# Editing a nanobody against ribosomal protein uL24

The target was the large ribosomal subunit protein uL24 from the Bacteroidota/Chlorobiota group.

Target sequence: MKLKIKKNDTVVVIAGNDKGKTGRVLEVIPDKMRILVEGINIRVKATRPNPNNQQGGLVHKEMPVHYSNVMLMDADKNPSRVGIRLSNKLDSKGKAIKVRYTKSNDKEI

Starting nanobody, numbered sequentially along the chain: EVQLVESGGGLVQTGDSLRLSCAASGSDLSSEAMAWFRQAPGKQRELVARVSSSGSTYYADFAKVRFTISRDTAKQTVYLQMSSLRPEDTAVYYCAVDYNDKDYWGQGTQVTVSS

Structure prediction before any mutation:
């Protein structure tokens, strides 16, 4: 399955401990069907002292979530599935350019 | 494998109407947007109309008044009702869909409008 969610999309978590929270996509990890979402799935890690951080301490870090646990937020702030469709524009080869759209309101992303 | 088969084209006179059909098979396309394109001799292929899974439509400017796209999801069929046909509507009309990141096109149906 090809991921339709891209960096900088706004998503809502639909399952798990963070259900209902929203955030911006920081990174897409296509090989693992996972994404990093700002403020979501934060894990606290203990760090050892090292030359760059002699005190060590606790670091908060977003951990990847599975693509199936989120939905894209449409322009009206509603969760939506993402569709792909052929646009009215052609690329340099004459092939119709594909665009993403939100199925909830049929608007191009 | 998705297959699209257009029908309903033919030779007609200026002012006539035609209804094109696109029968889809091979996969369930009920959640996908489907479109009609056309290509006149010596011109690039252009979008005519698009219909979403929800029934929302989009039309090119030349089609807005004279053409109507519709779909019958149970039959997996998309239609293009063309009225007030003009010689400049002469083209091969293609049905198209993007499914699983792959473009599927029919073989096309010829529409020829004589004066």
């Amino acid at each position: 399955m090809k991921l339709k969610i891209k960096k900088n999309d706004t998503v809502v978590v639909i399952a798990g401990n963070d259900k209902g929270k929203t955030g911006r996509v920081l990174e897409v990890i296509p090989d693992k069907m996972r994404i990093l979402v700002e403020g979501i799935n934060i894990r606290v890690k203990a760090t050892r002292p090292n030359p760059n951080n002699q005190q060590g301490g606790l670091v908060h870090k977003e951990m990847p979530v599975h693509y199936s646990n989120v939905m894209l937020m449409d322009a009206d702030k509603n969760p939506s599935r993402v569709g792909i469709r052929l646009s009215n524009k052609l690329d340099s080869k004459g092939k119709a350019i594909k665009v993403r759209y939100t199925k909830s309101n049929d608007k191009e992303i | 494998e998705v297959q699209l088969v257009e029908s309903g084209g033919g030779l007609v006179q200026t002012g006539d109407s035609l209804r094109l059909s696109c029968a889809a098979s091979g996969s369930d396309l009920s959640s996908e947007a489907m479109a009609w394109f056309r290509q006149a001799p010596g011109k690039q292929r252009e979008l005519v109309a698009r219909v979403s899974s929800s029934g929302s439509t989009y039309y090119a400017d030349f089609a807005k008044v004279r053409f109507t796209i519709s779909r019958d999801t149970a039959k997996q069929t998309v239609y293009l009702q063309m009225s007030s046909l003009r010689p400049e509507d002469t083209a091969v009309y293609y049905c198209a869909v993007d499914y699983n990141d792959k473009d599927y096109w029919g073989q096309g149906t010829q529409v020829t409008v004589s004066s």

All structures and outcomes here are computational predictions, and none was measured in an assay.

## Trial 1: Tyr58His, Asp98Gly and Lys102Asp

Tyr58His in CDR2, with Asp98Gly and Lys102Asp in CDR3, ranked worse than the starting design. Tyr58 had hydrogen-bonded to target Asn88, Asp98 had packed against target Ile84 and formed a salt bridge with Lys98, and Lys102 had only grazed that lysine. Glycine cannot supply such side-chain contacts, but the variant had no reliable pose to show what went missing.

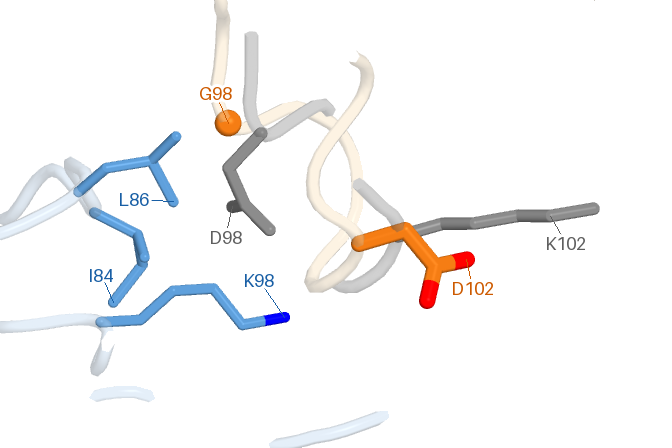
Asp98Gly and Lys102Asp near target Ile84, Leu86 and Lys98, with old side chains gray, new ones orange and target residues blue. Dashes in these pictures mark polar contacts in a single prediction; the text goes by what most predictions agree on, which may be fewer bonds.

## Trial 2: Ser54Asn, Lys102Tyr and Asp103Tyr

Ser54Asn, Lys102Tyr and Asp103Tyr gave what was expected to be a weaker binder. In the parent, CDR2's Ser54 hydrogen-bonded to target Asp106, and CDR3's Asp103 paired with target Lys98. Tyrosine lacks the charge for that pairing, a possible cost, though the new contacts were uncertain.

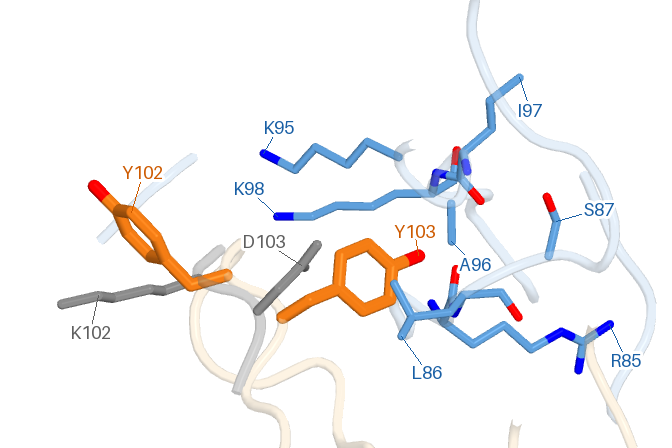
Asp103Tyr and Lys102Tyr laid onto the parent's pose, near target Leu86 and Lys98.

## Trial 3: Ser31Ala and Arg50Ile

Ser31Ala in CDR1 and Arg50Ile in CDR2 together ranked worse. Ser31 had made a backbone hydrogen bond to target Lys103, while Arg50 lay against target Arg85 despite their like charges. Removing that repulsion might seem helpful, but the variant could not be placed with confidence, leaving the decline unexplained.

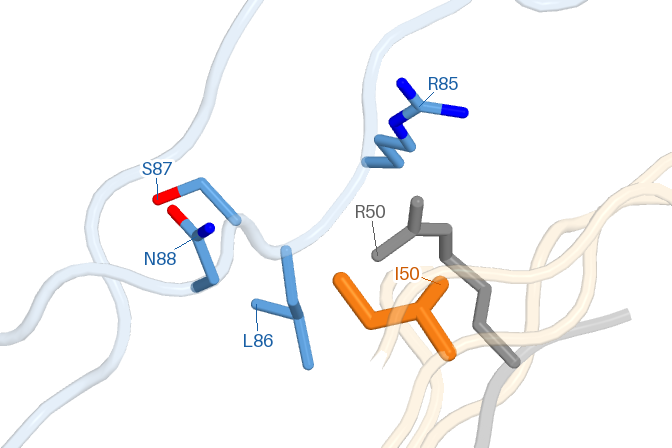
Arg50Ile beside target Arg85, Leu86, Ser87 and Asn88.

## Trial 4: Ser52Pro and Asp103Ser

With Ser52Pro and Asp103Ser, predicted binding weakened. Proline removed the CDR2 hydroxyl that had bonded to target Asp106, and serine removed a charge that had paired with target Lys98. Either loss could have mattered, and no dependable pose emerged.

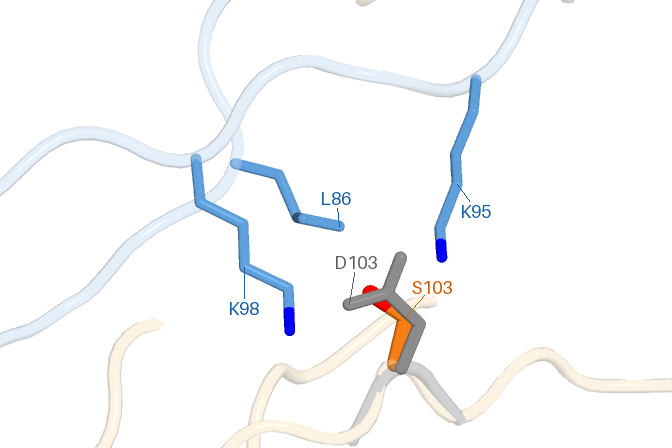
Asp103Ser overlaid on the parent's pose, with target Leu86, Lys95 and Lys98.

## Trial 5: Ser31Gly and Tyr58Asn

The pairing of Ser31Gly and Tyr58Asn ranked below the parent. Glycine could in principle keep the backbone bond to target Lys103, whereas asparagine might be too short to reach target Asn88 as tyrosine had. The prediction was too uncertain to check either idea.

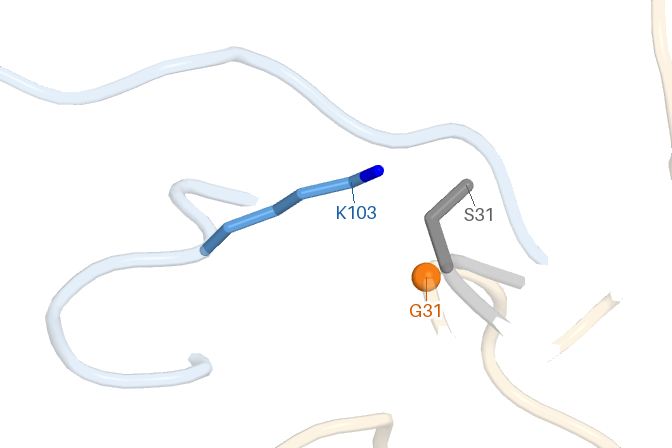
Ser31Gly next to target Lys103.

## Trial 6: Tyr58Asn

Tyr58Asn alone also ranked worse, so this edit was costly without any change at position 31. Its pose was unresolved, but tyrosine's long reach to target Asn88 may be hard for a smaller polar residue to reproduce.

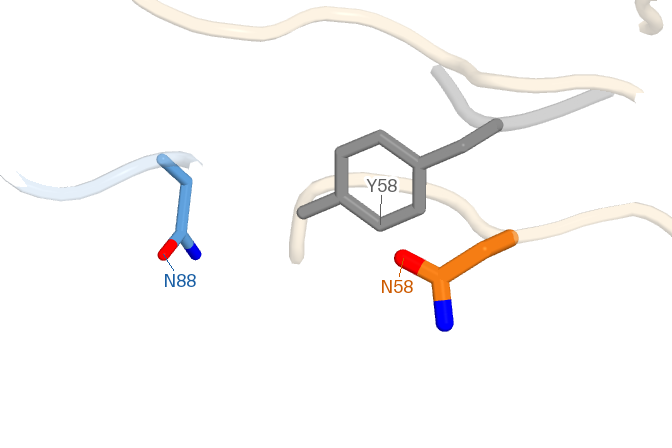
Tyr58Asn next to target Asn88.

## Trial 7: Ser54Ala, Ala96Ser and Asp103Asn

A weaker binder was expected from Ser54Ala, Ala96Ser and Asp103Asn. These removed a hydroxyl that had bonded to target Asp106 and a charge that had paired with target Lys98. The binder's Ala96, in CDR3, had only brushed target Leu86. Without a trustworthy pose, the cost of each edit stayed unclear.

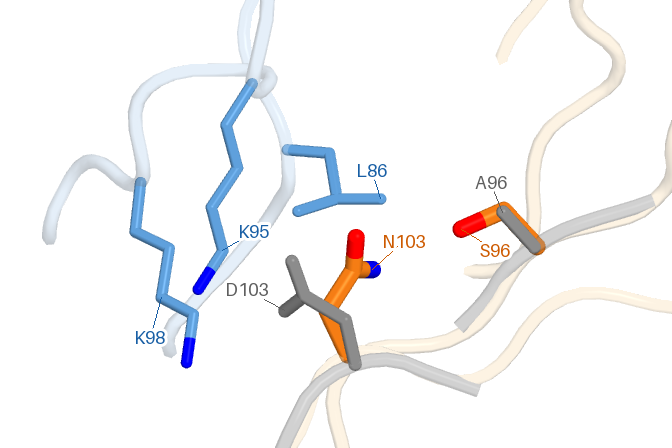
Asp103Asn and Ala96Ser placed on the parent's pose, near target Leu86, Lys95 and Lys98.

## Trial 8: Ser56Thr

Ser56Thr ranked about the same as the parent and was not kept. This CDR2 serine had hydrogen-bonded to target Asp106. Threonine retains a hydroxyl, although the modelled pose was too doubtful to confirm the bond.

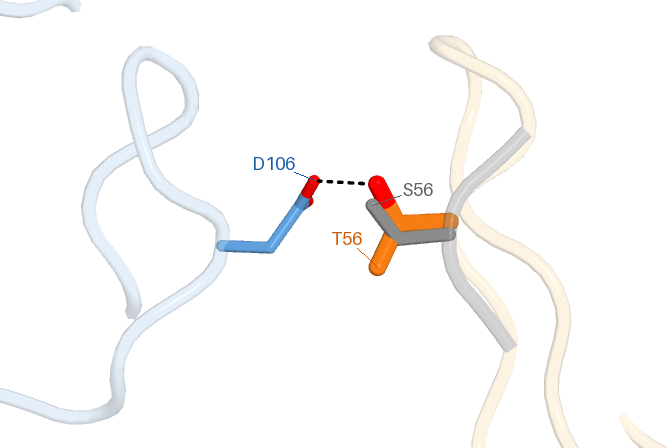
Ser56Thr beside target Asp106.

## Trial 9: Arg50Tyr and Ser54Val

Arg50Tyr with Ser54Val ranked worse, so the starting design remained the parent. Tyrosine removed the like charge beside target Arg85, but valine gave up the hydroxyl that had bonded to target Asp106. No clear pose showed how those changes balanced.

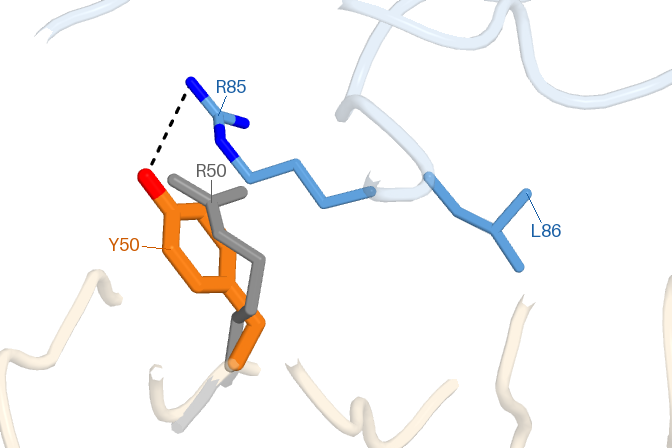
Arg50Tyr near target Arg85 and Leu86.

## Trial 10: Ser31Asp, Ser54Lys and Asp101Gln

Ser31Asp, Ser54Lys and Asp101Gln produced what was expected to be a far stronger binder, and all three were carried forward. Asp31 kept the backbone bond to target Lys103 and added salt bridges with Arg81 and Lys103, a natural match for that basic patch. Lys54 exchanged serine's bond to target Asp106 for hydrogen bonds to the backbone of Lys103 and Ser104.

In CDR3, Gln101 gave up aspartate's salt bridges with target Lys2 and Lys98. It kept the backbone bond to Lys98, packed against Lys2 and hydrogen-bonded to that residue's backbone. The binder's Asp103 also settled against target Lys98. No edit was tested alone, so the gain belonged to the set.

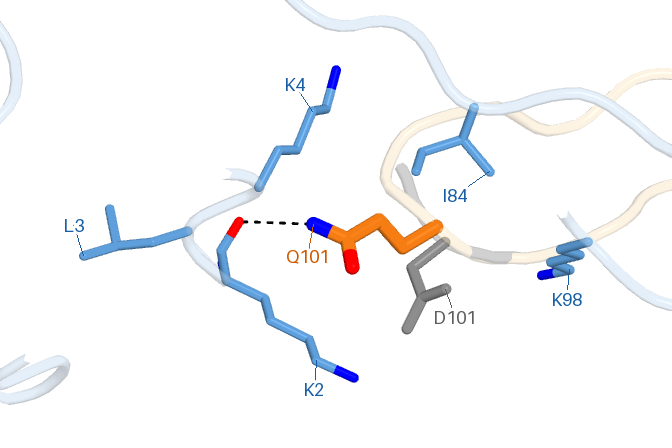
Asp101Gln among target Lys2, Leu3, Lys4, Ile84 and Lys98.

## Trial 11: Ala96Gln and Asp98Leu

Ala96Gln and Asp98Leu ranked far worse than the new parent. Glutamine added bulk where alanine had just reached target Leu86, and leucine replaced the aspartate that contacted target Ile84 and Lys98. Crowding was one possibility, but there was no reliable pose to confirm it.

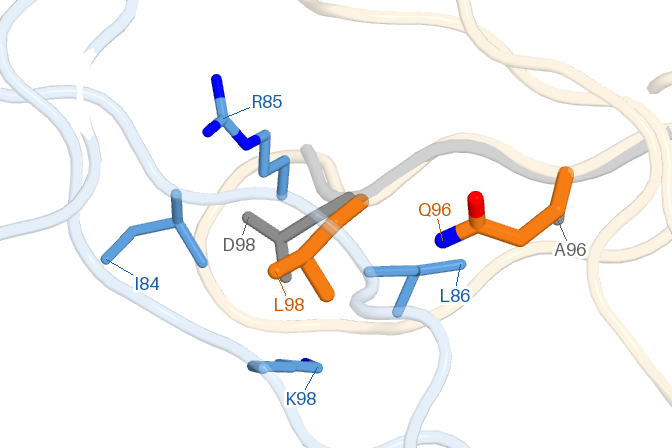
Asp98Leu and Ala96Gln superimposed on the parent's pose, with target Ile84, Arg85, Leu86 and Lys98.

## Trial 12: Arg50Lys and Asp98Glu

Predicted binding became far weaker with Arg50Lys and Asp98Glu. Both preserved charge, at positions facing target Arg85 and Lys98 respectively. The new contacts could not be established, but the result suggests that length or shape mattered at one or both sites.

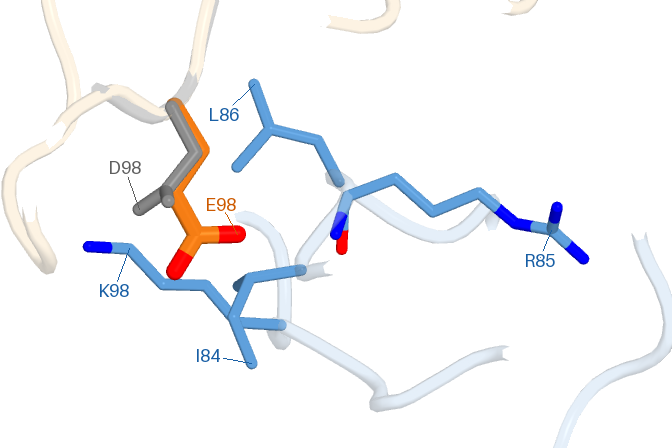
Asp98Glu laid onto the parent's pose, near target Ile84, Arg85, Leu86 and Lys98.

## Trial 13: Ser56Thr

Ser56Thr, tried on the current parent, ranked better and was kept. Here Ser56 had only marginal contact with target Asp106, whereas threonine both hydrogen-bonded to it and packed against it. The extra methyl group may have helped seat the hydroxyl. The same edit had made no clear difference in trial 8, so its value depended on the surrounding design.

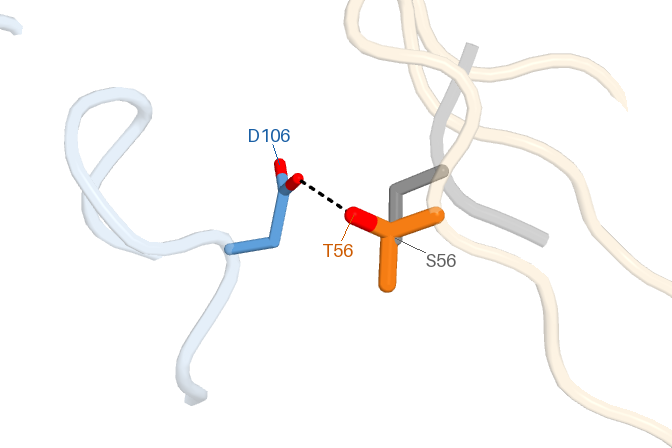
Ser56Thr with target Asp106.

## Trial 14: Lys102Arg

Lys102Arg left the ranking essentially unchanged and was not retained. Both side chains are positive, and each only skimmed target Lys98, consistent with a peripheral position.

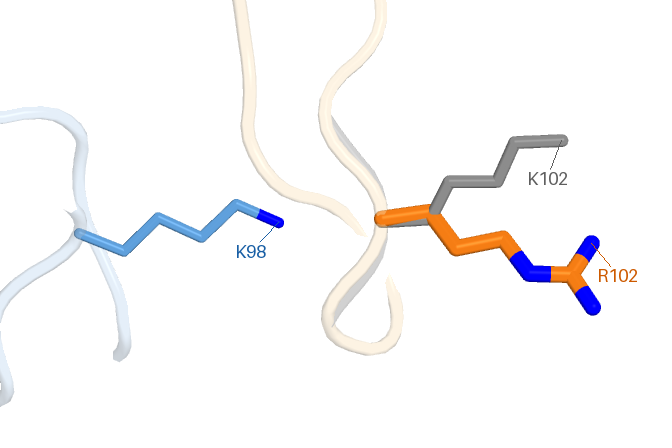
Lys102Arg near target Lys98.

## Trial 15: Arg50Asp, Asp98Trp and Gln101Tyr

Arg50Asp, Asp98Trp and Gln101Tyr were expected to make a far weaker binder. Asp50 turned the like-charge pairing with target Arg85 into a salt bridge, and Trp98 packed against target Lys4, Ile84 and Lys98. The binder's Asp31 and Glu32 also gained contacts with target Lys103, and its Lys54 with Asp106.

However, position 98 lost its salt bridge, and the binder's Asp103 stopped packing on target Lys98. Tyr101 still touched target Lys2 but lost glutamine's packing on Lys4 and its hydrogen bonds with Lys2 and Lys98. The bulky rings may have disturbed CDR3's fit enough to outweigh the gains.

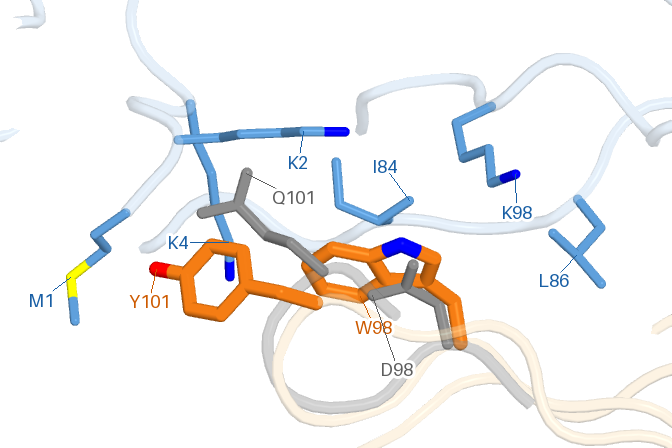
Gln101Tyr and Asp98Trp near target Lys2, Lys4, Ile84, Leu86 and Lys98.

## Trial 16: Asp98Val and Lys102Arg

Asp98Val with Lys102Arg ranked better, and both edits entered the parent. Valine gave up the salt bridge with target Lys98 but kept packing against it and Ile84, and added Arg85 and Leu86. Arg102 remained at the fringe of target Lys98.

Since Lys102Arg alone had been neutral, valine was the likely source of the gain. Its compact, branched shape may suit this partly hydrophobic surface. The larger leucine and tryptophan had appeared in much poorer designs, though alongside other edits.

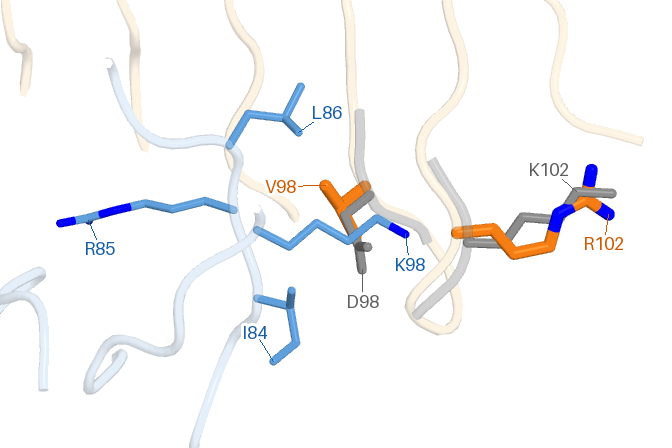
Asp98Val and Lys102Arg with target Ile84, Arg85, Leu86 and Lys98.

## Trial 17: Asp31Leu, Ser52Asn and Lys54Tyr

Asp31Leu, Ser52Asn and Lys54Tyr ranked worse. Leu31 kept the backbone bond to target Lys103 but lost the salt bridges with Arg81 and Lys103. Asn52 still bonded to target Asp106, while Tyr54 packed on target Lys103 and Ser104 in place of lysine's bond to the Ser104 backbone.

The binder's Arg50 gained a salt bridge with target Asp106, and its Ala33 met Arg85. Meanwhile Thr56 lost its bond to target Asp106, Gln101 its bond to Lys2, and Asp103 its packing on Lys98. The lost polar contacts probably outweighed the additions.

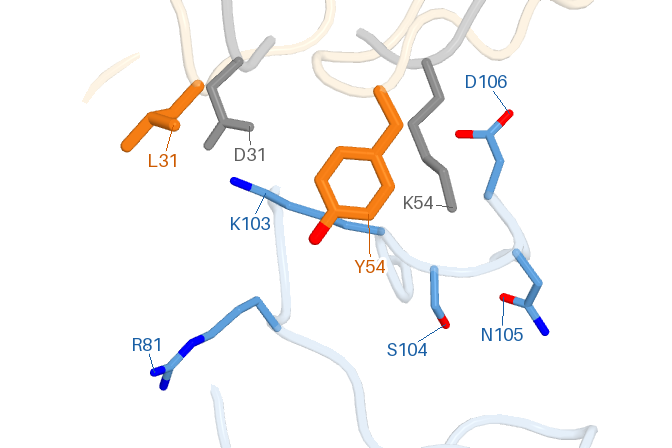
Lys54Tyr and Asp31Leu near target Arg81, Lys103, Ser104 and Asp106.

## Trial 18: Ser52Asn, Lys54Ile and Arg102Ile

Ser52Asn, Lys54Ile and Arg102Ile gave a weaker predicted binder. Asn52 lost serine's bond to target Asp106, Ile54 packed on target Ser104 without bonding to its backbone, and Ile102 made no lasting contact. Again Arg50 paired with target Asp106, while Thr56 and Gln101 lost their bonds to target Asp106 and Lys2. The thinner hydrogen-bond network plausibly explained the decline.

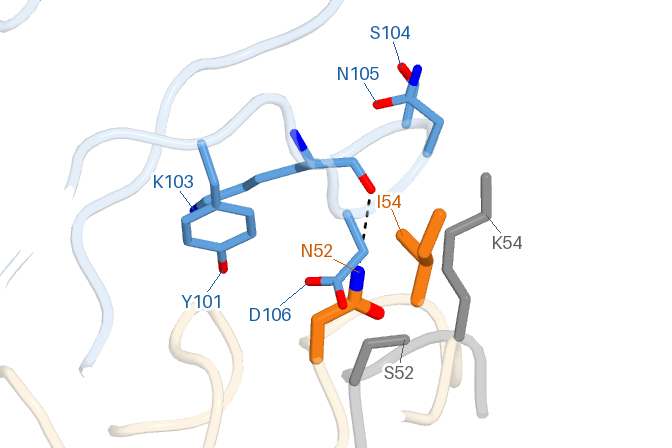
Lys54Ile and Ser52Asn near target Tyr101, Lys103, Ser104 and Asp106.

## The final design

The best design came from trial 16 and carried Ser31Asp, Ser54Lys, Ser56Thr, Asp98Val, Asp101Gln and Lys102Arg. It ranked far better than the start, and its interface was predicted with confidence.

Final sequence: EVQLVESGGGLVQTGDSLRLSCAASGSDLSDEAMAWFRQAPGKQRELVARVSSKGTTYYADFAKVRFTISRDTAKQTVYLQMSSLRPEDTAVYYCAVVYNQRDYWGQGTQVTVSS

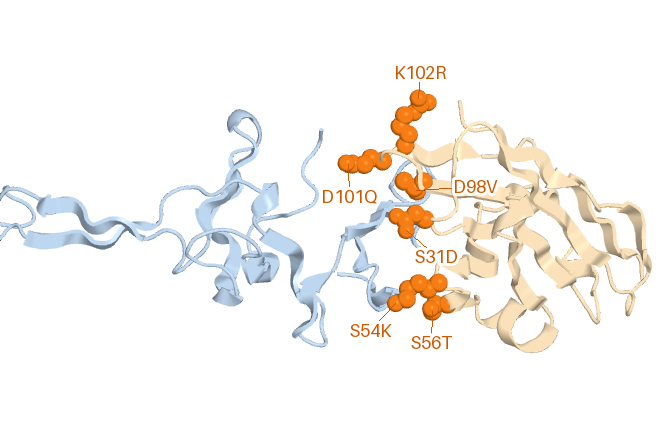
The final complex, with the target pale blue, the binder pale orange and side chains that differ from the start as orange spheres.

## What this target wants from a binder

The predictions favor a polar grip on the target's Lys103 to Asp106 loop. In the binder, that meant an acid at position 31 for target Arg81 and Lys103, lysine at 54 for the Ser104 backbone, and small hydroxyl side chains at 52 and 56 for Asp106, with threonine preferred at 56 in the improved design.

In CDR3, they favor a compact valine at 98 against target Ile84 to Leu86, glutamine at 101 for the Lys2 backbone, and aspartate at 103 for Lys98. Position 102 accepted lysine or arginine. The framework, never edited, supplied further packing: Phe37 and Trp105 on target Leu86 and Ala96, Gln44 on Leu90, and Leu47 on Asn88.

The predictions argue against shortening the binder's Tyr58 to asparagine. More tentatively, since these edits came in groups, they disfavor bulky residues at 96, 98 and 101, removing the charge at 103, and exchanging CDR2 hydrogen bonds for hydrophobic contact. Arg50 also appears worth keeping despite its like-charged neighbor, target Arg85, because every design that replaced it ranked worse.